# Reshaping a minibinder for a DUF2490 protein

The starting design was an 86-residue helical minibinder, set against a DUF2490 domain-containing protein from Sunxiuqinia. All structures and binding outcomes here were predicted by a computer model, and none was measured.

Target sequence: MLNNILPLKLNYCKSFIIFFLCLVSFSQAEARPEQDKTEFEEFWQEFYVYHNISKKFSAEVLFNNLYGSEQGFYDWFVEGKLRYRLNSWVNFEAMYRHENYKLGDRRVVEYRPMFRTSLKKSVGKWSFRNRHKVEYRLFEVGESHVRYRTDLKIKPQLNWTSLKLNPYVTEEIFVAHQQYTRNRVYAGIEGKKGKIEPGAYLLLQSNNNTDLWAHRLIVGLVLGLEL

Starting binder: MFGISLDELLEILGDWVRSSKNPGLTAMIAVTLAIYFLILEAEESDDDSEEAENEFYDKVEKAFKYFSENFGLPDKTPELQALRNS

Here is the predicted structure of the unmutated complex.
Amino acid sequence: MLNNILPLKLNYCKSFIIFFLCLVSFSQAEARPEQDKTEFEEFWQEFYVYHNISKKFSAEVLFNNLYGSEQGFYDWFVEGKLRYRLNSWVNFEAMYRHENYKLGDRRVVEYRPMFRTSLKKSVGKWSFRNRHKVEYRLFEVGESHVRYRTDLKIKPQLNWTSLKLNPYVTEEIFVAHQQYTRNRVYAGIEGKKGKIEPGAYLLLQSNNNTDLWAHRLIVGLVLGLEL
Amino acid sequence: MFGISLDELLEILGDWVRSSKNPGLTAMIAVTLAIYFLILEAEESDDDSEEAENEFYDKVEKAFKYFSENFGLPDKTPELQALRNS
Repeated sequence: MLNNILPLKLNYCKSFIIFFLCLVSFSQAEARPEQDKTEFEEFWQEFYVYHNISKKFSAEVLFNNLYGSEQGFYDWFVEGKLRYRLNSWVNFEAMYRHENYKLGDRRVVEYRPMFRTSLKKSVGKWSFRNRHKVEYRLFEVGESHVRYRTDLKIKPQLNWTSLKLNPYVTEEIFVAHQQYTRNRVYAGIEGKKGKIEPGAYLLLQSNNNTDLWAHRLIVGLVLGLEL
Repeated sequence: MFGISLDELLEILGDWVRSSKNPGLTAMIAVTLAIYFLILEAEESDDDSEEAENEFYDKVEKAFKYFSENFGLPDKTPELQALRNS
């Protein structure tokens, strides 16, 4: 047990660093000279590491990089979470995000404390998760504000292949300034093999710009690690 | 690994990048997918020997060199050697 835990932790740390090297490679990406609007417009990379401290508490750190076909590497964030499981179907999370994004030709920072409540239920093979998040968006430049987000995830437990892959659909709604400002619809697949949790998704993100909705198609790749 | 060698995977991904209307973004996705494949392959083998670790690093280096040589992405050989020696 002890020997297996120690070597596995070291290998996963090096795997995380190798994945991070891939992310750093992408930081050199520049604007595209040729673009087809019928293809995906953005690529999001996500890596998270979590540990179940006890039956009641978990801690997680999440990294995300966002690339656009026009903007290149335009946004990254790191997010820390402390999760408290009240019971088998309710948990609470205190969360903090540090986000760096492009504003014109320079990069600026957002500081974002957050609180989230999650509700889970399974009926037969079907898993449902509903989450509610309040975000305090504290911008280095511009006005700070509060945003509310809620999502619903629906996932059948089919456990395809040795990776235990399950498809899912998630819809997420964003409300700020008492207005419906953004929508996200995910269609994805996720699994678990040992300590590694692979995932991928297609995302249709819709932003409300003064009653004119603009849509963009995003591909995401996810790699999770349980410590 | 899943019935596909690394050489076969890299050729498939390379063909995808070459046929894409946005090859810069596609190459970034492709190299990320290649590294995913290698990490998952290493986890499935459940082999933690020094030989297996060396093979993993050799494959990762090969993947990064492939995308550097064929699509102009940065070569990460120095960073990989530093990590390998840590």

The binder's second helix made most of the contact. Near its beginning, L25, M28 and I29 met an aromatic patch formed by the target's F26, F40, F43 and Y67. Midway along, binder T32 hydrogen-bonded to target Q45, while L33 and Y36 lay against the target strand carrying L221. Near the far end, binder E43 reached target Y12. The third and fourth helices leaned on a target helix running through K14, I18 and L21.

## K76E

Reversing the charge at binder loop position 76 left the prediction essentially unchanged. The lysine had rested against target S25, whereas the glutamate found no lasting partner, suggesting that the original contact mattered little. The starting design remained the baseline, the best design so far.

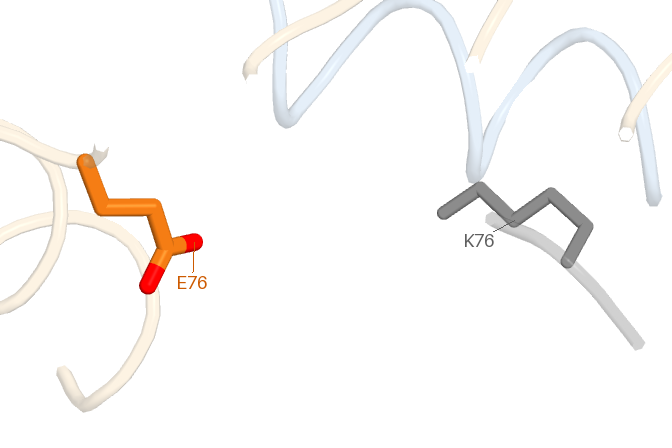
K76E, with the old binder laid onto the new pose, the old side chain gray and the new one orange; target residues, blue in other close-ups, are too distant to appear. The close-ups each come from a single predicted structure, whose polar contacts are dashed; the text counts only contacts that most of the models share.

## M28F

The M28F variant came out behind in the prediction and was dropped. Methionine had fitted among target F26, A29 and Y67, and with phenylalanine the binder could not be placed reliably. A rigid ring may fit poorly where a flexible chain can bend around its aromatic neighbours.

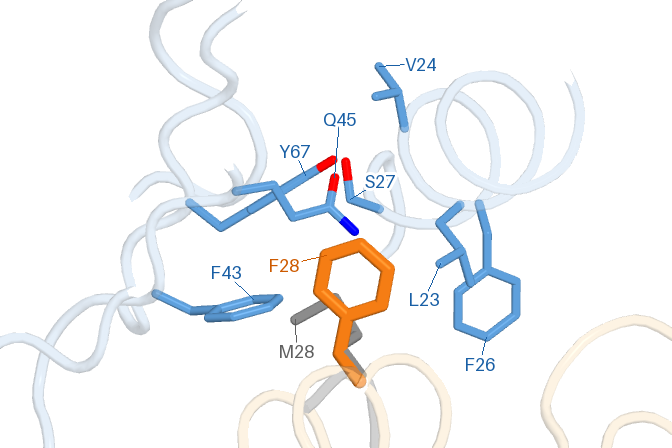
M28F with target residues including F26, F43 and Y67.

## V60Y

Predicted affinity held about level with V60Y, in the third helix. Tyrosine touched target I18 just as valine had, so the larger side chain found no new partner. The baseline kept its valine.

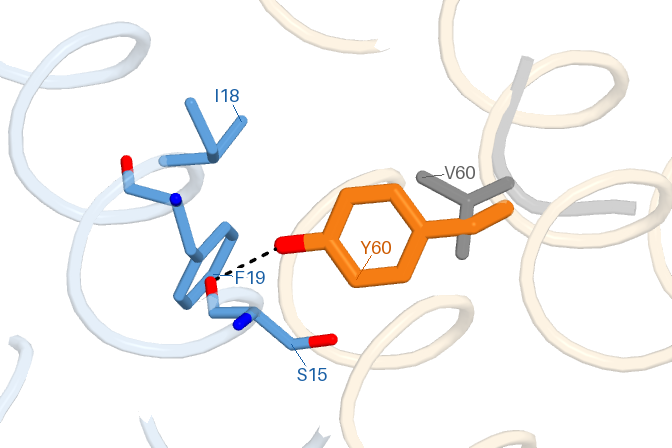
V60Y beside target S15, I18 and F19.

## L25A and M28L

Together, L25A and M28L produced a large predicted loss. Binder L25 had covered target F40, F43 and S69, next to the patch held by M28. Shortening one side chain and branching the other plausibly spoiled that hydrophobic fit, but the variant had no trustworthy pose, and neither replacement was tested alone.

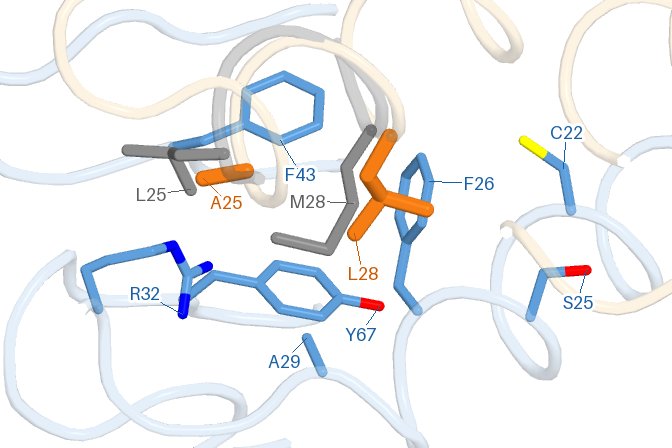
L25A and M28L laid onto the earlier design's pose, near target F26, F43 and Y67.

## Y36L

Y36L made no clear difference to predicted binding and was not kept. Tyrosine had touched target F19 and L221 and hydrogen-bonded to the backbone of V222 and L223. Leucine gave up those bonds and settled against target P198 and L223. Nonpolar contact apparently served about as well here.

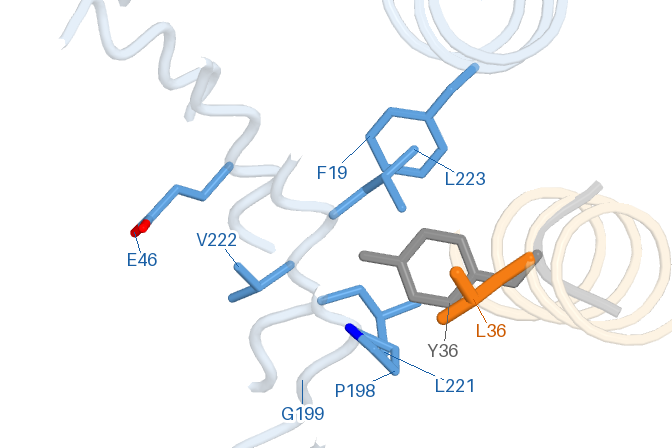
Y36L with target F19, P198, L221, V222 and L223.

## I35D

The I35D replacement brought a large predicted gain and became the baseline. Isoleucine, midway along the second helix, had only grazed target I18, while aspartate sat against F19. Elsewhere, binder F2, I29 and F56 picked up contacts with target L163, V219 and S15, respectively.

A carboxylate beside a phenyl ring does not readily explain such a gain. The additional contacts suggest that the binder may have seated itself better overall.

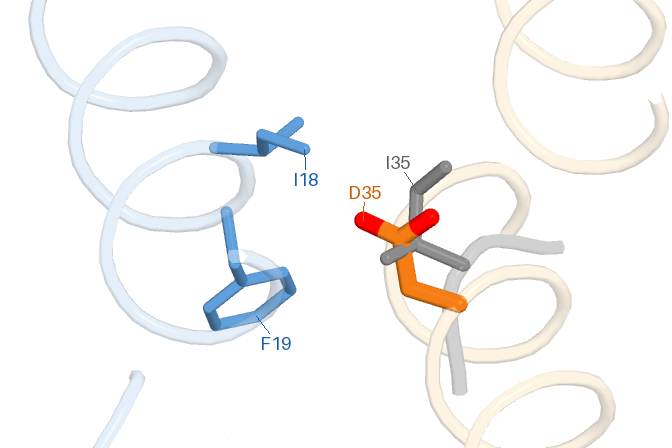
I35D beside target I18 and F19.

## Y36M and K76I

With Y36M and K76I, the design was more likely to bind, by the model, and both were carried forward. Methionine exchanged the tyrosine's backbone hydrogen bonds for a place among target F16, P198 and L221. Isoleucine lost the lysine's hydrogen bond to target S25, kept its contact with C22 and added F19, which binder D35 no longer touched.

Both new side chains were nonpolar, like their surroundings. That could explain the gain, although their contributions could not be separated.

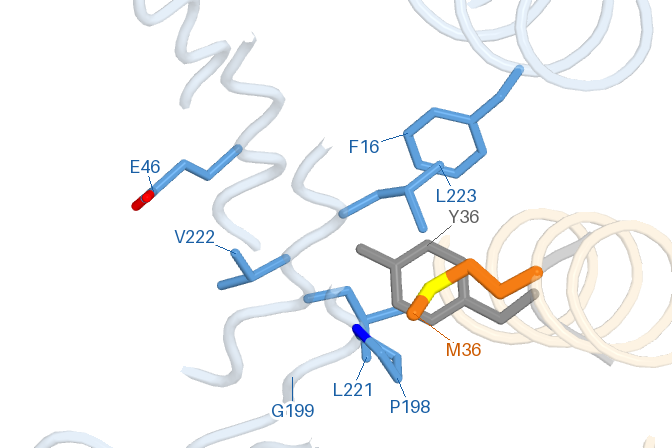
Y36M among target residues including F16, P198 and L221.

## I29V, I39E and E79D

Predicted affinity was lower for I29V, I39E and E79D, so the baseline stood. Valine still met target F40 and F43 but fell short of V219. Position 39 moved from target Y12 and C13 to S15, and position 79 from C22 to L21. Binder I76 also lost target C22. Thinner hydrophobic coverage was a plausible cause, with no single replacement clearly responsible.

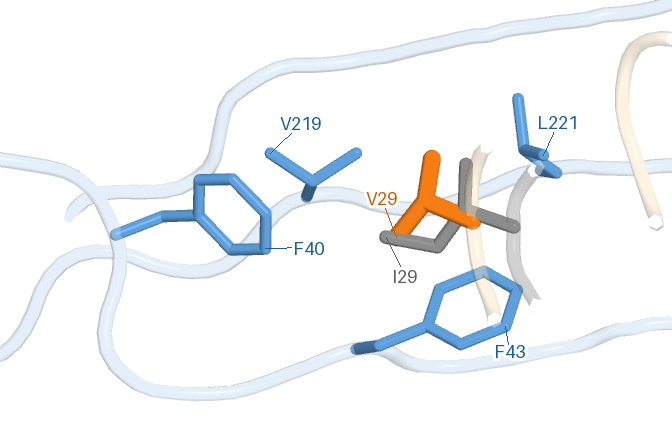
I29V with target F40, F43, V219 and L221.

## L33G, D35G and L73R

The variant combining L33G, D35G and L73R fell behind in the prediction. In the baseline, binder D35 now hydrogen-bonded to target S15 and the backbone of F16, and glycine erased those bonds. G33 scarcely reached target L221, though R73 made fuller contact with target F26 than leucine had and added A29. The missing bonds, or glycine's tendency to loosen a helix, may have outweighed that addition.

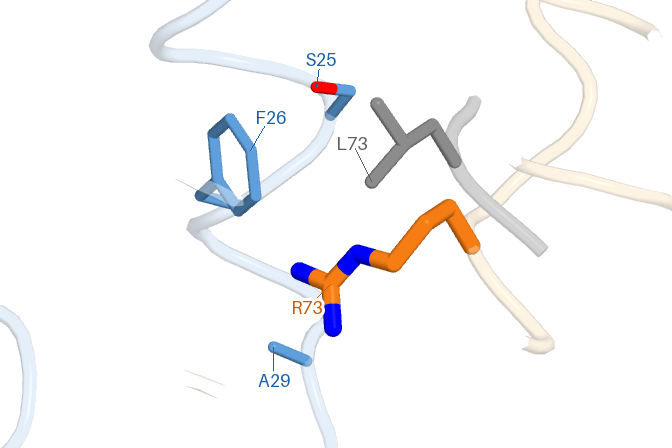
L73R near target S25, F26 and A29.

## L33A

On its own, L33A roughly tied with the baseline in the prediction and was not adopted. Alanine surrendered most of the leucine's contact with target L221, so that contact appeared dispensable. By inference, the previous variant's loss had some source other than reduced bulk at position 33.

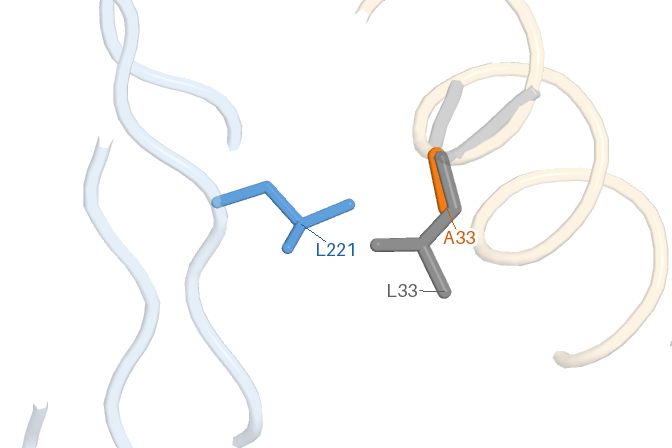
L33A beside target L221.

## I39A, A42L and E79Y

I39A, A42L and E79Y left the design far less likely to bind, by the model. Binder I39 had lain against target Y12 and C13, A42 against Y12, and E79 against C22. None of the replacements preserved those contacts or found a firm substitute. Losing hold of the target helix probably mattered, and new contacts from binder E43 to target G194 and K195 did not compensate.

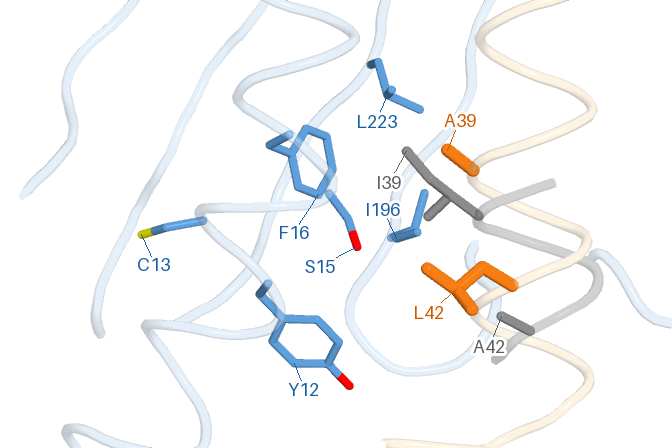
I39A and A42L with target residues including Y12, C13, I196 and L223.

## M28I, I29Y and D47R

A large predicted loss followed M28I, I29Y and D47R. Isoleucine at 28 retained target F43 and Y67 but lost F26, while tyrosine at 29 traded target F40 for L221. Position 47, previously just brushing target Y12, had no regular partner. The pose moved, separating binder L40 from target L163 and binder I76 from target C22. The aromatic patch seemed sensitive to side-chain shape, though the combined change left that uncertain.

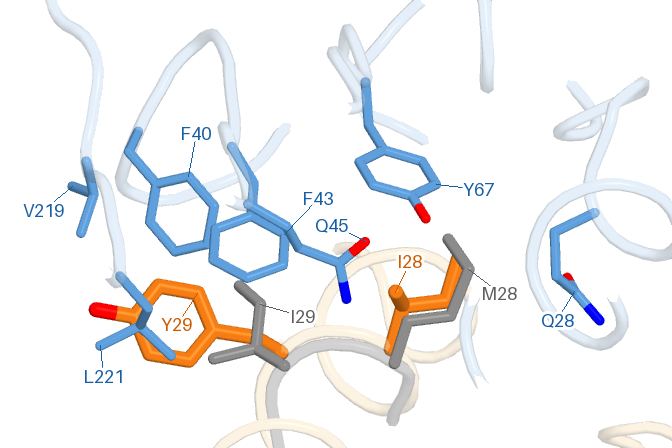
M28I and I29Y with target F40, F43, Y67, V219 and L221.

## G24Q, V31A and Y66F

The variant carrying G24Q, V31A and Y66F came out ahead in the prediction and became the baseline. Glutamine reached target F26, where glycine had offered no side chain. Alanine kept the valine's contact with target F19, and position 66 made no consistent contact in either form.

Elsewhere, binder W16 met target F40, binder E44 hydrogen-bonded to target S162, and binder I76 added target I18. Wider coverage of the aromatic patch may have helped, but the credit belonged to the replacements as a group.

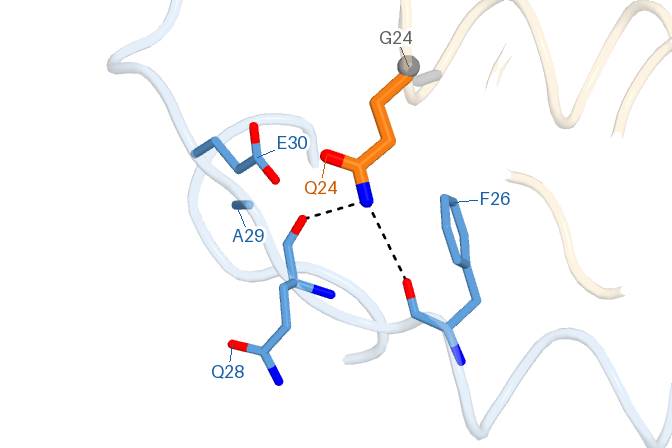
G24Q near target F26, Q28, A29 and E30.

## W16L and T32S

Predicted affinity dropped sharply with W16L and T32S. Leucine lost the tryptophan's contact with target F40. Serine preserved the threonine's hydrogen bond to target Q45 and its contact with F43, but no longer touched F16 or L221. The binder shifted, and its D35 lost the bond to target S15. Threonine's methyl group, tryptophan's broad ring, or both may have steadied the baseline pose.

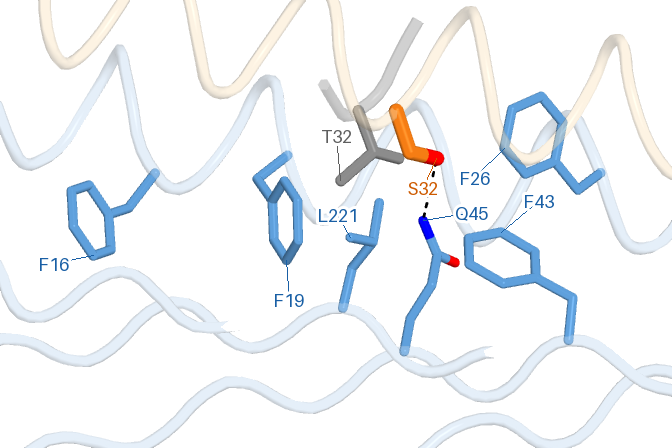
T32S with target residues including F16, F43, Q45 and L221.

## E44Q and I76D

Pairing E44Q with I76D gave a predicted loss. Glutamine reproduced the glutamate's contacts with target S162 and K193. Aspartate, however, left the isoleucine's site among target I18, F19 and C22 and hydrogen-bonded to S25. The pose changed too, parting binder W16 from target F40. A charge at this now hydrophobic contact looked the likelier cause, although neutralizing E44 beside a target lysine could also have contributed.

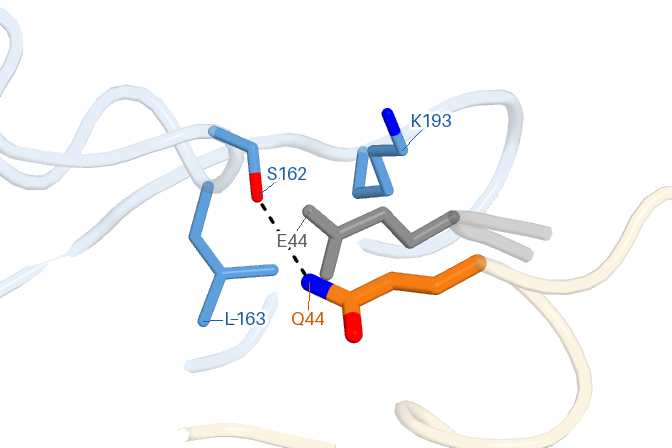
E44Q with target S162, L163 and K193.

## D46E

D46E was about neutral in the prediction, and the baseline was retained. The loop aspartate had formed a salt bridge with target K9, whereas the longer glutamate only skimmed K193. That bridge apparently contributed little, as is common for charge pairs exposed to water.

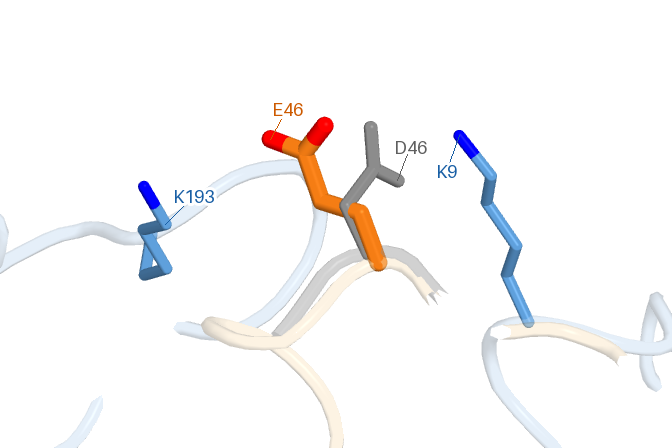
D46E with target K9 and K193.

## The final design

The best design overall carried G24Q, V31A, I35D, Y36M, Y66F and K76I. It came out far ahead of the start in the prediction, with a confidently modelled interface.

Final binder: MFGISLDELLEILGDWVRSSKNPQLTAMIAATLADMFLILEAEESDDDSEEAENEFYDKVEKAFKFFSENFGLPDITPELQALRNS

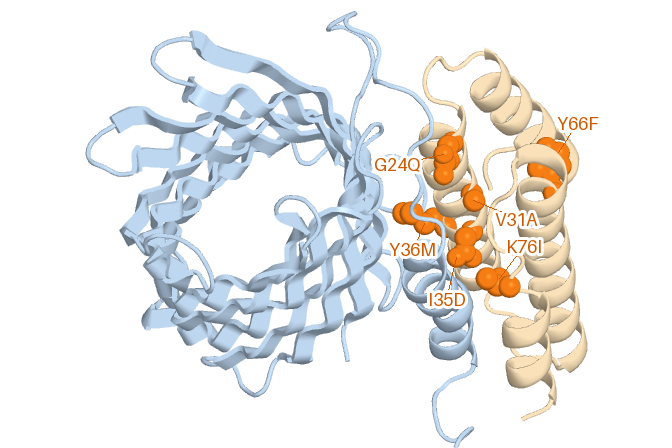
The final complex, with the target pale blue, the binder pale orange and side chains that differ from the start shown as orange spheres.

## What the predictions favored

The binder's second helix carried the interface. Against the target's aromatic patch, the predictions favored keeping binder L25, flexible M28 and I29, supported by W16 and Q24. Binder T32 supplied both a hydroxyl for target Q45 and a methyl group for its nonpolar neighbours. Aspartate at binder position 35 was the only replacement to give a predicted gain alone, and it ultimately hydrogen-bonded to target S15 and the F16 backbone.

Farther along, the favored binder had nonpolar M36 facing target F16, P198 and L221, with I39 and small A42 against target Y12. Its loop residue I76 covered the hydrophobic face of the target helix.

The predictions argued against a ring at binder position 28. With less certainty, because the replacements came in groups, they also disfavored branching at 28, resizing 29, trimming 16, 25, 32 or 39, placing glycines mid-helix, and putting a negative charge at 39 or in place of I76. Bulk at binder positions 33 and 60 and the salt bridge at 46 made little predicted difference.